# Reading the interface between a minibinder and phosphoribosylformylglycinamidine synthase

Target, bacterial phosphoribosylformylglycinamidine synthase (possibly a single domain): MTSGQQTWRIEIINRDDVVDAIGDGLCDDITDLGIRGIEKARYVRLYALQGDLSEQEVDTVAAQLLADPVTQNYRYHQDGSLDAEAGQWSVEVWFRPGVTDAAGDTTMKGVRDLGISGITAAETGRGYIISGRVTKEQVDMICRRLLANDVIERYQYYIGV

Starting binder, 63 residues: MERKRRRVLREGAEQRQFYKNFEPEDAYDDYEQYIRQAYPEGSPERAVGDEVLARFAEELARR

The predicted pose of the binder on its target:
């Protein structure tokens, strides 16, 4: 039983049978960039919660505050990054240190309003799952041209295994 | 301007999706903070962000 600070990752994504307009639009933008191997892009909303948080509390946050139960699925875990299937790319975009994450502050308020007082920090990010014949160099270009505002944001990406 | 506009509009859509279960006024205030941090006053991106904010304000007024 954990009795100290923990970090929980929560990932919110549209159900497969719900249109992902954000992902679809991104896929079109990637094609317009000249990356013809792109097949699909999916949008994922990311949260990093820190505090003395049980799995049950994290599930409550995801189910009752963060995800739309009709249109979205959620997952959470204590370690790791946005998962992608083998051959897909996962991309994460987060605020740089020192930048105000106002959505994180709003998330903190919402979590505390649910009666979950052990939370000490909340950060928000954007996740993207990119499928197709897309090279590492092309993913970096996608991040720089389409996804991250370099002034206030940082990005990272991984190939799925 | 076309690619820059689409990027900022996508950021606005991401913002709306995030705030489905939150107060709409928080969505407005938080997006305004993002735009001010991200884009210089007078930039094309700031102008698109202001357009998105005006849309949020219209939606708030209808509630």
């Amino acid at each position: 039983m954990t009795s100290g600070q923990q970090t929980w990752r929560i990932e919110i994504i549209n159900r497969d049978d719900v249109v992902d307009a954000i992902g679809d639009g991104l896929c079109d933008d990637i094609t317009d960039l000249g990356i013809r191997g792109i097949e699909k892009a999916r949008y994922v909303r990311l949260y990093a919660l820190q505090g003395d948080l049980s799995e049950q509390e994290v599930d409550t946050v995801a189910a009752q505050l963060l995800a739309d139960p009709v249109t979205q699925n959620y997952r959470y875990h204590q370690d790791g990054s946005l998962d992608a299937e083998a051959g897909q790319w996962s991309v994460e975009v987060w605020f740089r240190p020192g930048v105000t994450d106002a959505a994180g502050d709003t998330t903190m308020k919402g979590v505390r309003d649910l009666g979950i007082s052990g939370i000490t920090a909340a950060e928000t990010g954007r996740g993207y799952i990119i499928s197709g014949r897309v090279t590492k160099e092309q993913v970096d270009m996608i991040c720089r041209r389409l996804l991250a505002n370099d002034v206030i944001e940082r990005y990272q990406y991984y190939i799925g295994v | 301007m076309e690619r820059k506009r689409r990027r900022v509009l996508r950021e606005g859509a991401e913002q709306r999706q995030f705030y489905k279960n939150f107060e709409p006024e928080d969505a407005y205030d938080d997006y305004e903070q993002y735009i001010r941090q991200a884009y210089p006053e007078g930039s094309p991106e700031r102008a698109v962000g202001d357009e998105v904010l005006a849309r949020f304000a219209e939606e708030l007024a209808r509630r």

The site spans target helices bearing I22, D29, T106 and L146, strands bearing Y43, R45 and R126, and loops bearing T100, N149 and I152. The binder meets it with two helices and adjoining loops.

All structures and binding effects here are computed, not measured. Each variant makes substitutions in the baseline, the best binder so far, and is compared with it.

## E14D and Y34N

Do E14D and Y34N give the binder better affinity than the baseline?

Prediction: No, far poorer affinity.

Binder E14, in the first helix, forms a salt bridge with target R126 and a hydrogen bond with Y128. Binder Y34, in the second, rests against target F95 and I152. Both replacements are shorter and may fall short of these partners, but the variant cannot be placed reliably.

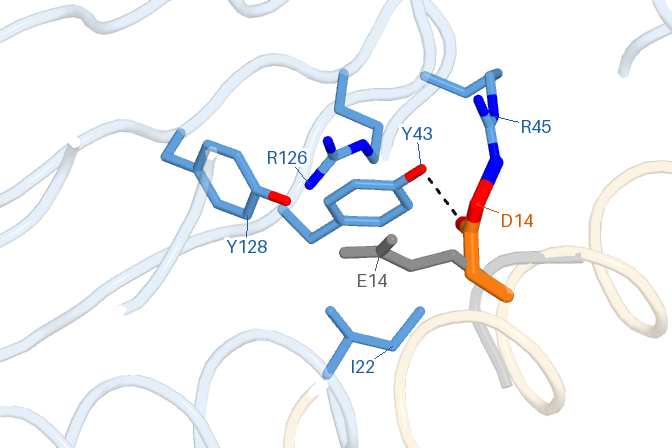
E14D near target R126 and Y128, with the old side chain gray, the new one orange and target residues blue. Dashes in these pictures mark polar contacts in a single prediction; the description keeps to bonds found in a majority of the models.

## R7K and Q17E

Might R7K with Q17E make this a weaker binder?

Prediction: Not weaker; stronger, in fact.

In the first helix, K7 still touches target L146 but hydrogen-bonds to N149 instead of the A148 backbone. E17 gives up target I22 and gains a salt bridge with R45 and a hydrogen bond with Q72. Pairing an acid with that arginine plausibly helps, though either substitution could be responsible. Both enter the baseline.

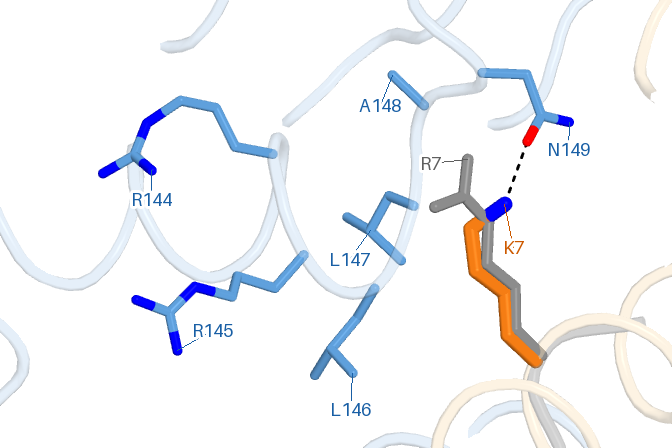
R7K near target L146, A148 and N149.

## Y34K and Y39E

What is the binding outcome of Y34K with Y39E?

Prediction: A large reduction.

Binder Y34 lies against target F95 and I152, while Y39, in the following loop, touches and hydrogen-bonds to target N149. No dependable pose emerges. Trading rings for charges probably suits this partly nonpolar patch poorly.

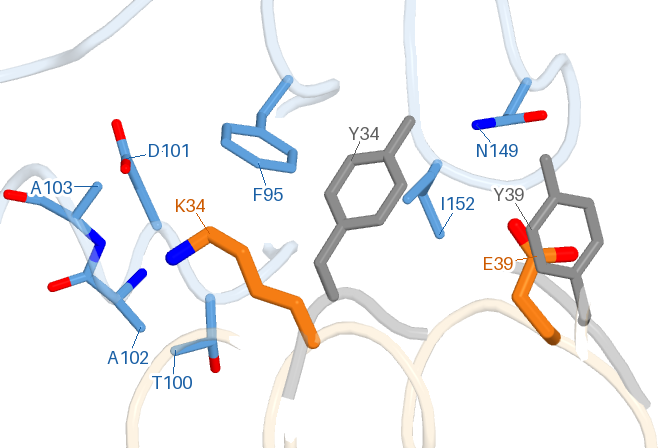
Y34K and Y39E, overlaid on the baseline pose, near target F95, N149 and I152.

## K20V and A38I

What happens when the binder carries K20V and A38I?

Prediction: Binding probably deteriorates sharply.

Valine cannot keep the salt bridge between binder loop residue K20 and target D68. Isoleucine may crowd target N149 and I152, where the small A38 ends the second helix. Without a trustworthy pose, both explanations remain tentative.

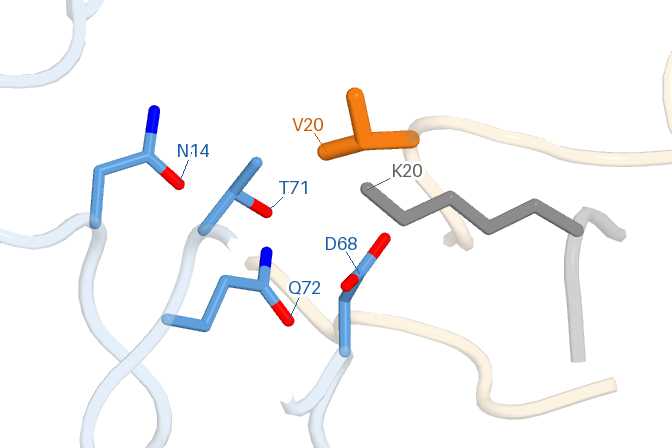
K20V, overlaid on the baseline pose, near target D68 and Q72.

## R10Q and Q37F

Do R10Q and Q37F improve or worsen binding?

Prediction: They worsen it greatly.

Binder R10, in the first helix, lies along target I22 and L26, pairs with D29 and hydrogen-bonds to the L146 backbone. Binder Q37, in the second, hydrogen-bonds to the target T100 backbone. Glutamine lacks arginine's charge and phenylalanine lacks glutamine's amide, which may explain why no convincing complex forms.

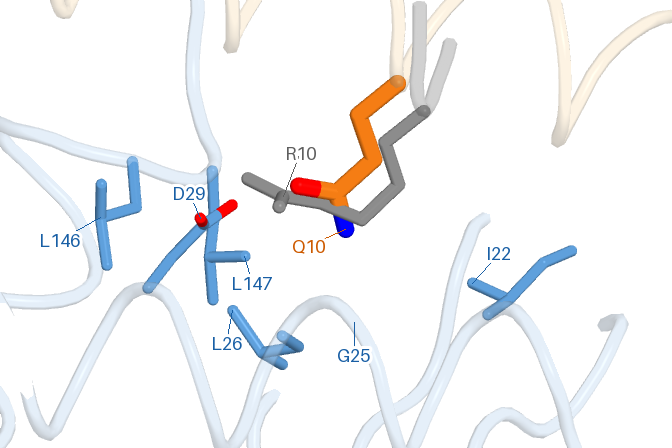
R10Q near target I22, L26, D29 and L146.

## K7R and D30T

True or false: K7R with D30T costs the binder some binding.

Prediction: True, binding is lost.

The restored R7 trades target N149 for backbone hydrogen bonds to R145 and A148. In the second helix, T30 touches target A102 and A103 but loses aspartate's hydrogen bond to T106, which binder Y19 now engages. These exchanges do not clearly explain the loss.

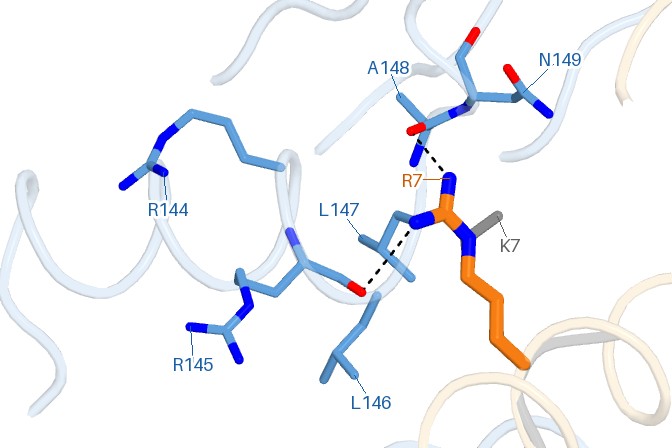
K7R near target R145, A148 and N149.

## D29R and A38G

Is affinity better with D29R and A38G?

Prediction: Yes, better affinity.

Binder D29, in the second helix, has no lasting target contact, whereas the longer R29 hydrogen-bonds to target T106. G38 gives up alanine's packing against target N149 and I152 and makes a backbone hydrogen bond to N149, perhaps because glycine can approach more closely. Both are carried forward.

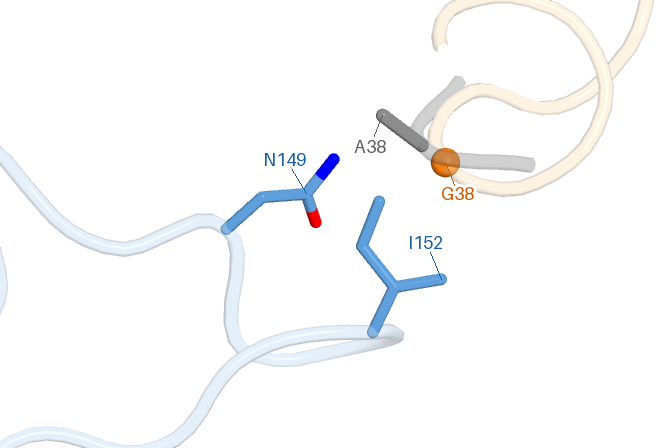
A38G near target N149 and I152.

## Y19V and K20R

Would Y19V with K20R weaken binding?

Prediction: Yes, considerably.

Binder Y19, ending the first helix, covers target A103 and T106, while K20 only grazes the area around target D68. The binder shifts position, neither new residue holds a contact, and binder E17 loses its bonds to target R45. The damage therefore appears to spread beyond the substituted positions.

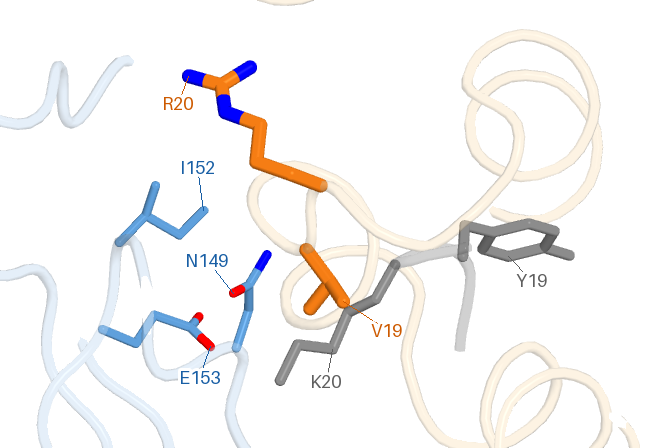
Y19V and K20R, with the old binder overlaid on the new pose and target N149, I152 and E153 drawn.

## R10W and Y39L

How does binding come out with R10W and Y39L?

Prediction: Greatly reduced.

Tryptophan is bulky and cannot replace the salt bridge from binder R10 to target D29. Leucine removes the binder ring that rests on target N149. Either could matter, and the variant's placement is too uncertain to tell.

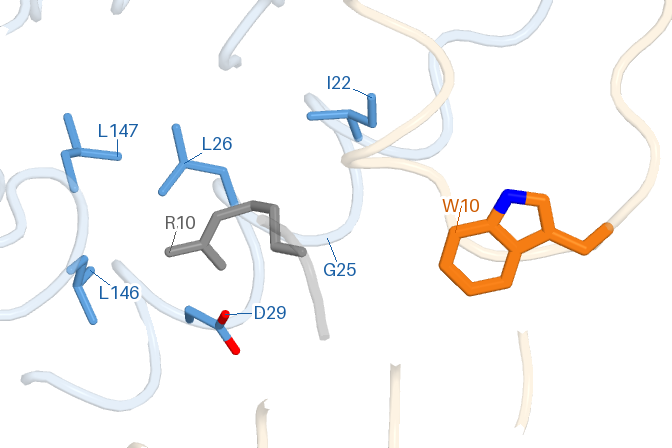
R10W, overlaid on the baseline pose, near target I22, L26 and D29.

## R3Y and R10Q

What happens to binding with R3Y and R10Q?

Prediction: It probably falls steeply.

Early in the first helix, Y3 removes a positive charge near target R145 and packs against that residue, though it loses L33. Q10 makes only a hydrogen bond to the target I22 backbone, abandoning D29, L26 and L146. Losing arginine's network seems the likelier cause.

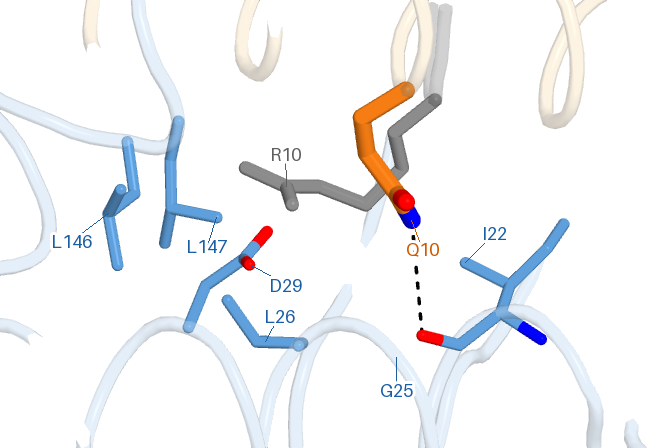
R10Q near target I22, D29 and L146.

## R10H and E14K

Does R10H with E14K help or harm binding?

Prediction: It harms it badly.

H10 hydrogen-bonds to target D29 but loses the salt bridge and the packing on I22 and L26. K14 still reaches target Y128, yet puts a positive charge beside R126. Attraction probably turns to repulsion there.

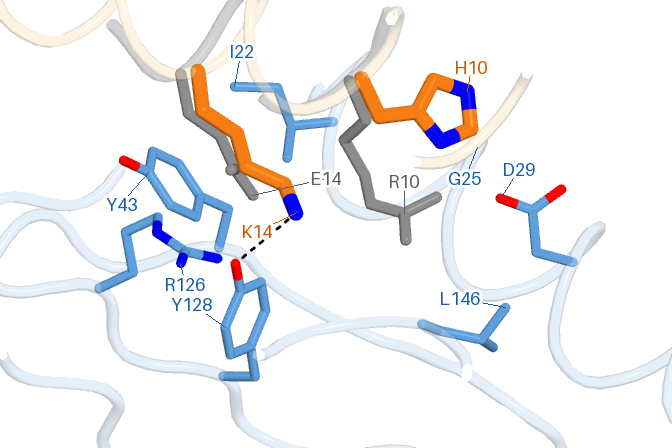
R10H and E14K near target D29, R126 and Y128.

## E17Q and D30T

True or false: E17Q with D30T sacrifices some binding.

Prediction: True, binding drops.

Q17 returns to target I22 and loses its bonds to R45 and Q72, while T30 again forfeits the hydrogen bond to target T106. Both variants containing D30T also undo an earlier substitution, so threonine's own effect is unknown.

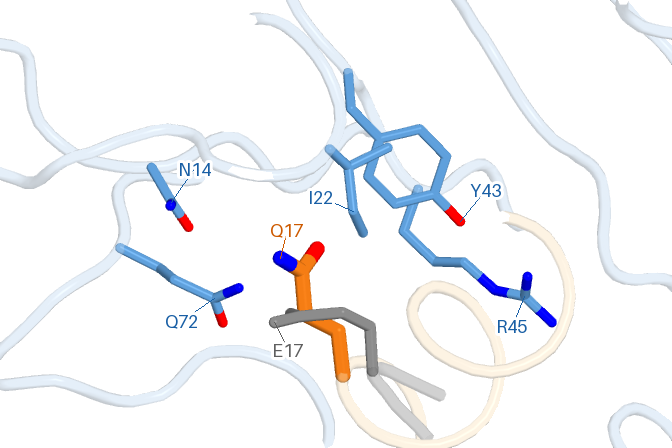
E17Q near target I22, R45 and Q72.

## F18L and Y19V

Do F18L and Y19V raise affinity above the baseline's?

Prediction: Yes, affinity rises.

L18 keeps phenylalanine's contacts with target R45, Y47 and T124, and adds A103 and a backbone hydrogen bond to Y47. V19 retains target A103 and T106, and binder F22 gains target G110. Smaller side chains may let this end of the helix settle closer. Y19V fared poorly alongside K20R, so its effect seems to depend on its neighbors. Both substitutions join the baseline.

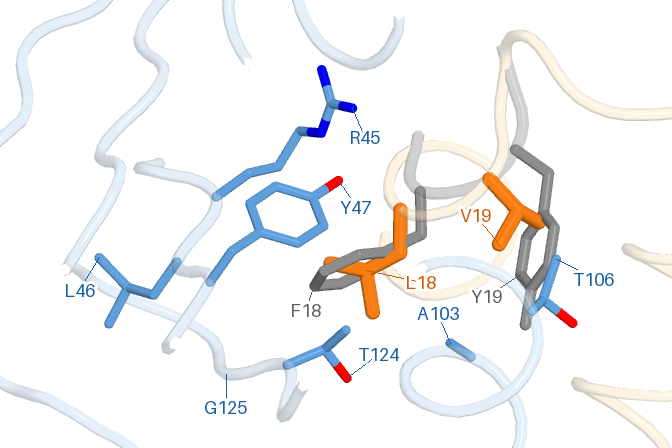
F18L and Y19V near target Y47, A103 and T106.

## A13L and D30V

Might A13L with D30V make a weaker binder?

Prediction: Not weaker, just equivalent.

L13, in the first helix, touches target I22 as alanine does. V30 keeps target A102 and A103 without the hydrogen bond to T106, and binder E17 loses its salt bridge. Neither bond appears indispensable here. The baseline stays.

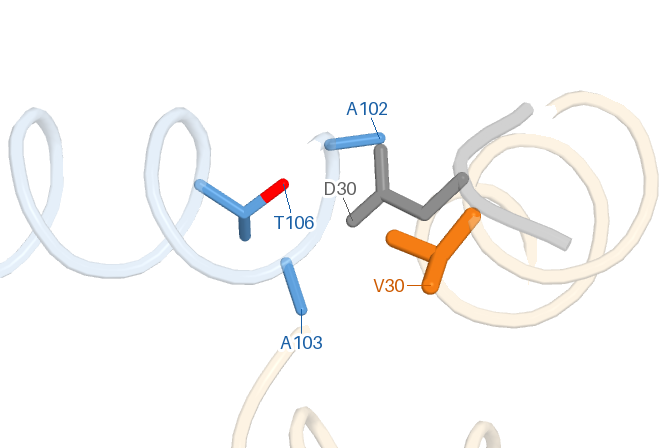
D30V near target A102, A103 and T106.

## E14D and Q37R

What is the outcome of E14D with Q37R?

Prediction: A large reduction in binding.

Aspartate keeps the charge of binder E14 but shortens its reach toward target R126 and Y128. Arginine brings length and charge to where binder Q37 fits against target V99, T100 and I152. No reliable pose results, as with the earlier E14D pairing, which casts suspicion on aspartate without isolating it.

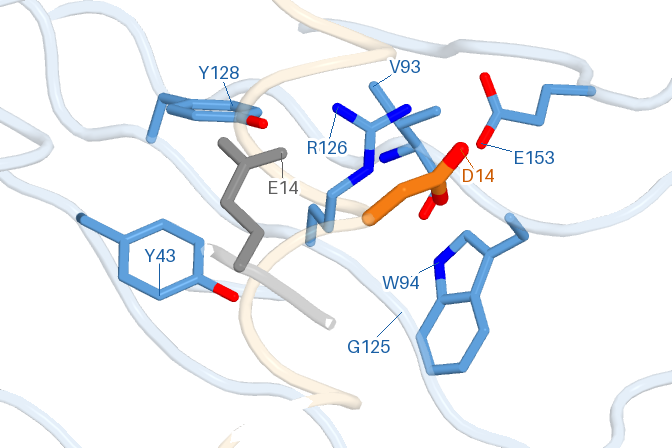
E14D, overlaid on the baseline pose, near target Y43, R126 and Y128.

## D30Y and Q37M

What happens when the binder carries D30Y and Q37M?

Prediction: Binding probably deteriorates.

Y30 touches target A102 and A103 but no longer bonds to T106. M37 keeps target V99 and I152 but loses T100, including the backbone hydrogen bond. Since the variant with V30 holds level without that T106 bond, tyrosine's bulk or the missing amide seems the better explanation.

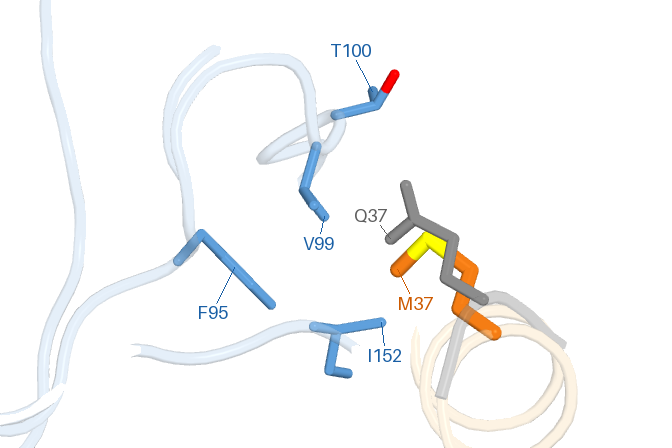
Q37M near target V99, T100 and I152.

## E17D and Y34L

Do E17D and Y34L improve or worsen binding?

Prediction: Neither; the pair looks neutral.

The shorter D17 keeps target Q72 but loses R45. L34 retains only target F95, giving up I152, R126 and E153. New contacts may compensate, including a salt bridge from binder D26 to target K109. Compared with asparagine and lysine, leucine may preserve the nonpolar contact that matters. The baseline is unchanged.

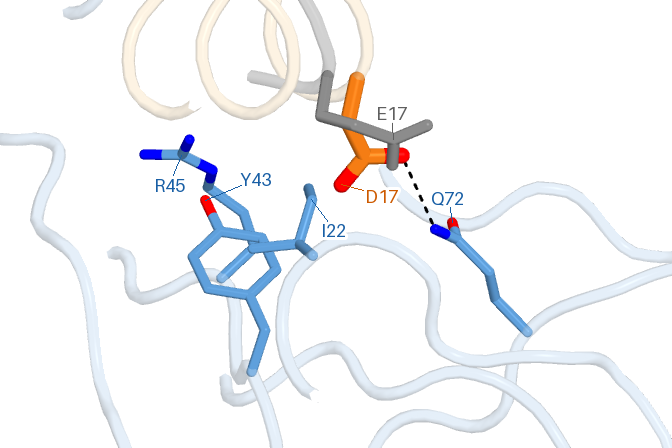
E17D near target R45 and Q72.

## F22R and D30Q

True or false: F22R with D30Q costs binding.

Prediction: True, a great deal is lost.

Binder loop residue F22 nestles against target L65, T106, T107 and G110. Arginine keeps only T106 and gains a salt bridge with D113, but sits near the positive K109. Q30 swaps the bond to target T106 for backbone bonds to A102 and A103. The new polar contacts apparently cannot repay the lost ring packing.

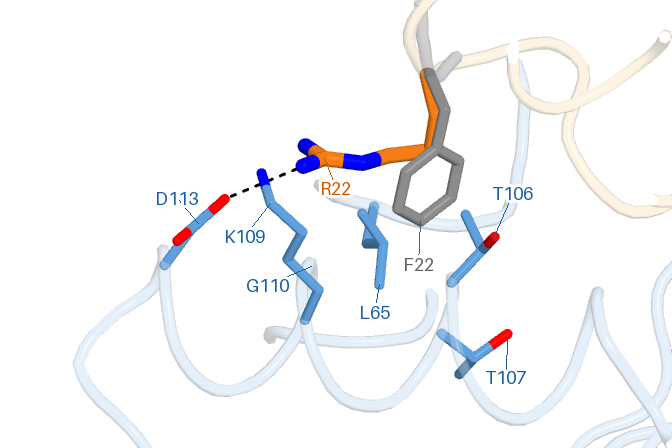
F22R near target L65, T107, K109 and D113.

## E14Q and K20R

Do E14Q and K20R give better affinity?

Prediction: No, about equal affinity.

Q14 loses the salt bridge but keeps its packing on target I22, Y43 and R126 and its hydrogen bond to Y128, suggesting that reach matters more than negative charge. R20 stays near the like-charged target R45 but bonds to D68 and Q72, possibly offsetting the loss. The baseline stands.

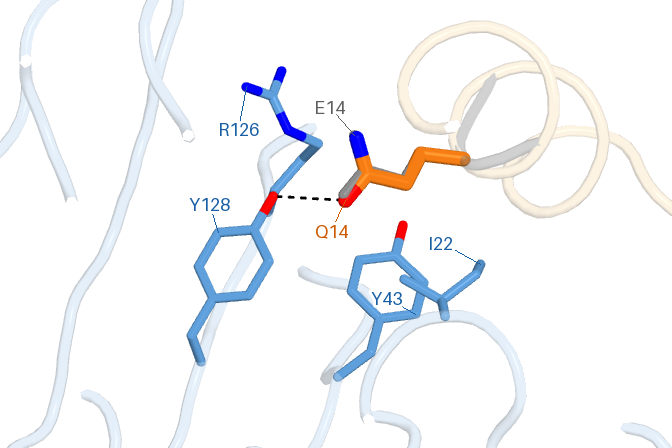
E14Q near target Y43, R126 and Y128.

## What the predictions favor

The best design carries R7K, Q17E, F18L, Y19V, D29R and A38G. It has a confidently modelled interface and is predicted to bind far better than the starting binder.

Final binder: MERKRRKVLREGAEQRELVKNFEPEDAYRDYEQYIRQGYPEGSPERAVGDEVLARFAEELARR

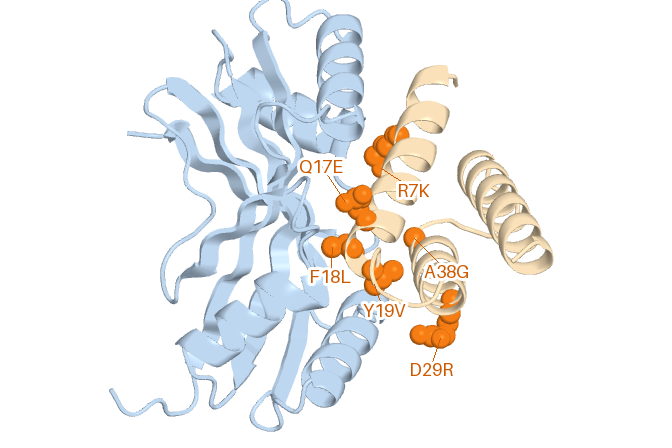
The final complex, with the target pale blue, the binder pale orange and the substituted side chains as orange spheres.

Because every variant pairs substitutions, preferences at single positions are inferences. Along the binder's first helix, the predictions favor arginine at 10, spanning target I22, D29 and L146, and glutamate or glutamine at 14, reaching target R126 and Y128. They also favor lysine at 7, an acid at 17 near target R45 and Q72, and moderately sized nonpolar residues together at 18 and 19.

Further along the binder, they favor phenylalanine at 22 against target L65 and T107, and arginine at 29 reaching target T106. Position 30 accepts aspartate or valine, and 34 needs tyrosine or leucine against target F95. Glutamine at 37 suits the target T100 backbone, while glycine at 38 and tyrosine at 39 suit target N149.

The predictions discourage replacing binder R10, shortening E14 or reversing its charge, putting charged or small polar residues in place of the rings at 22, 34 and 39, and adding bulk at 30, 37 or 38.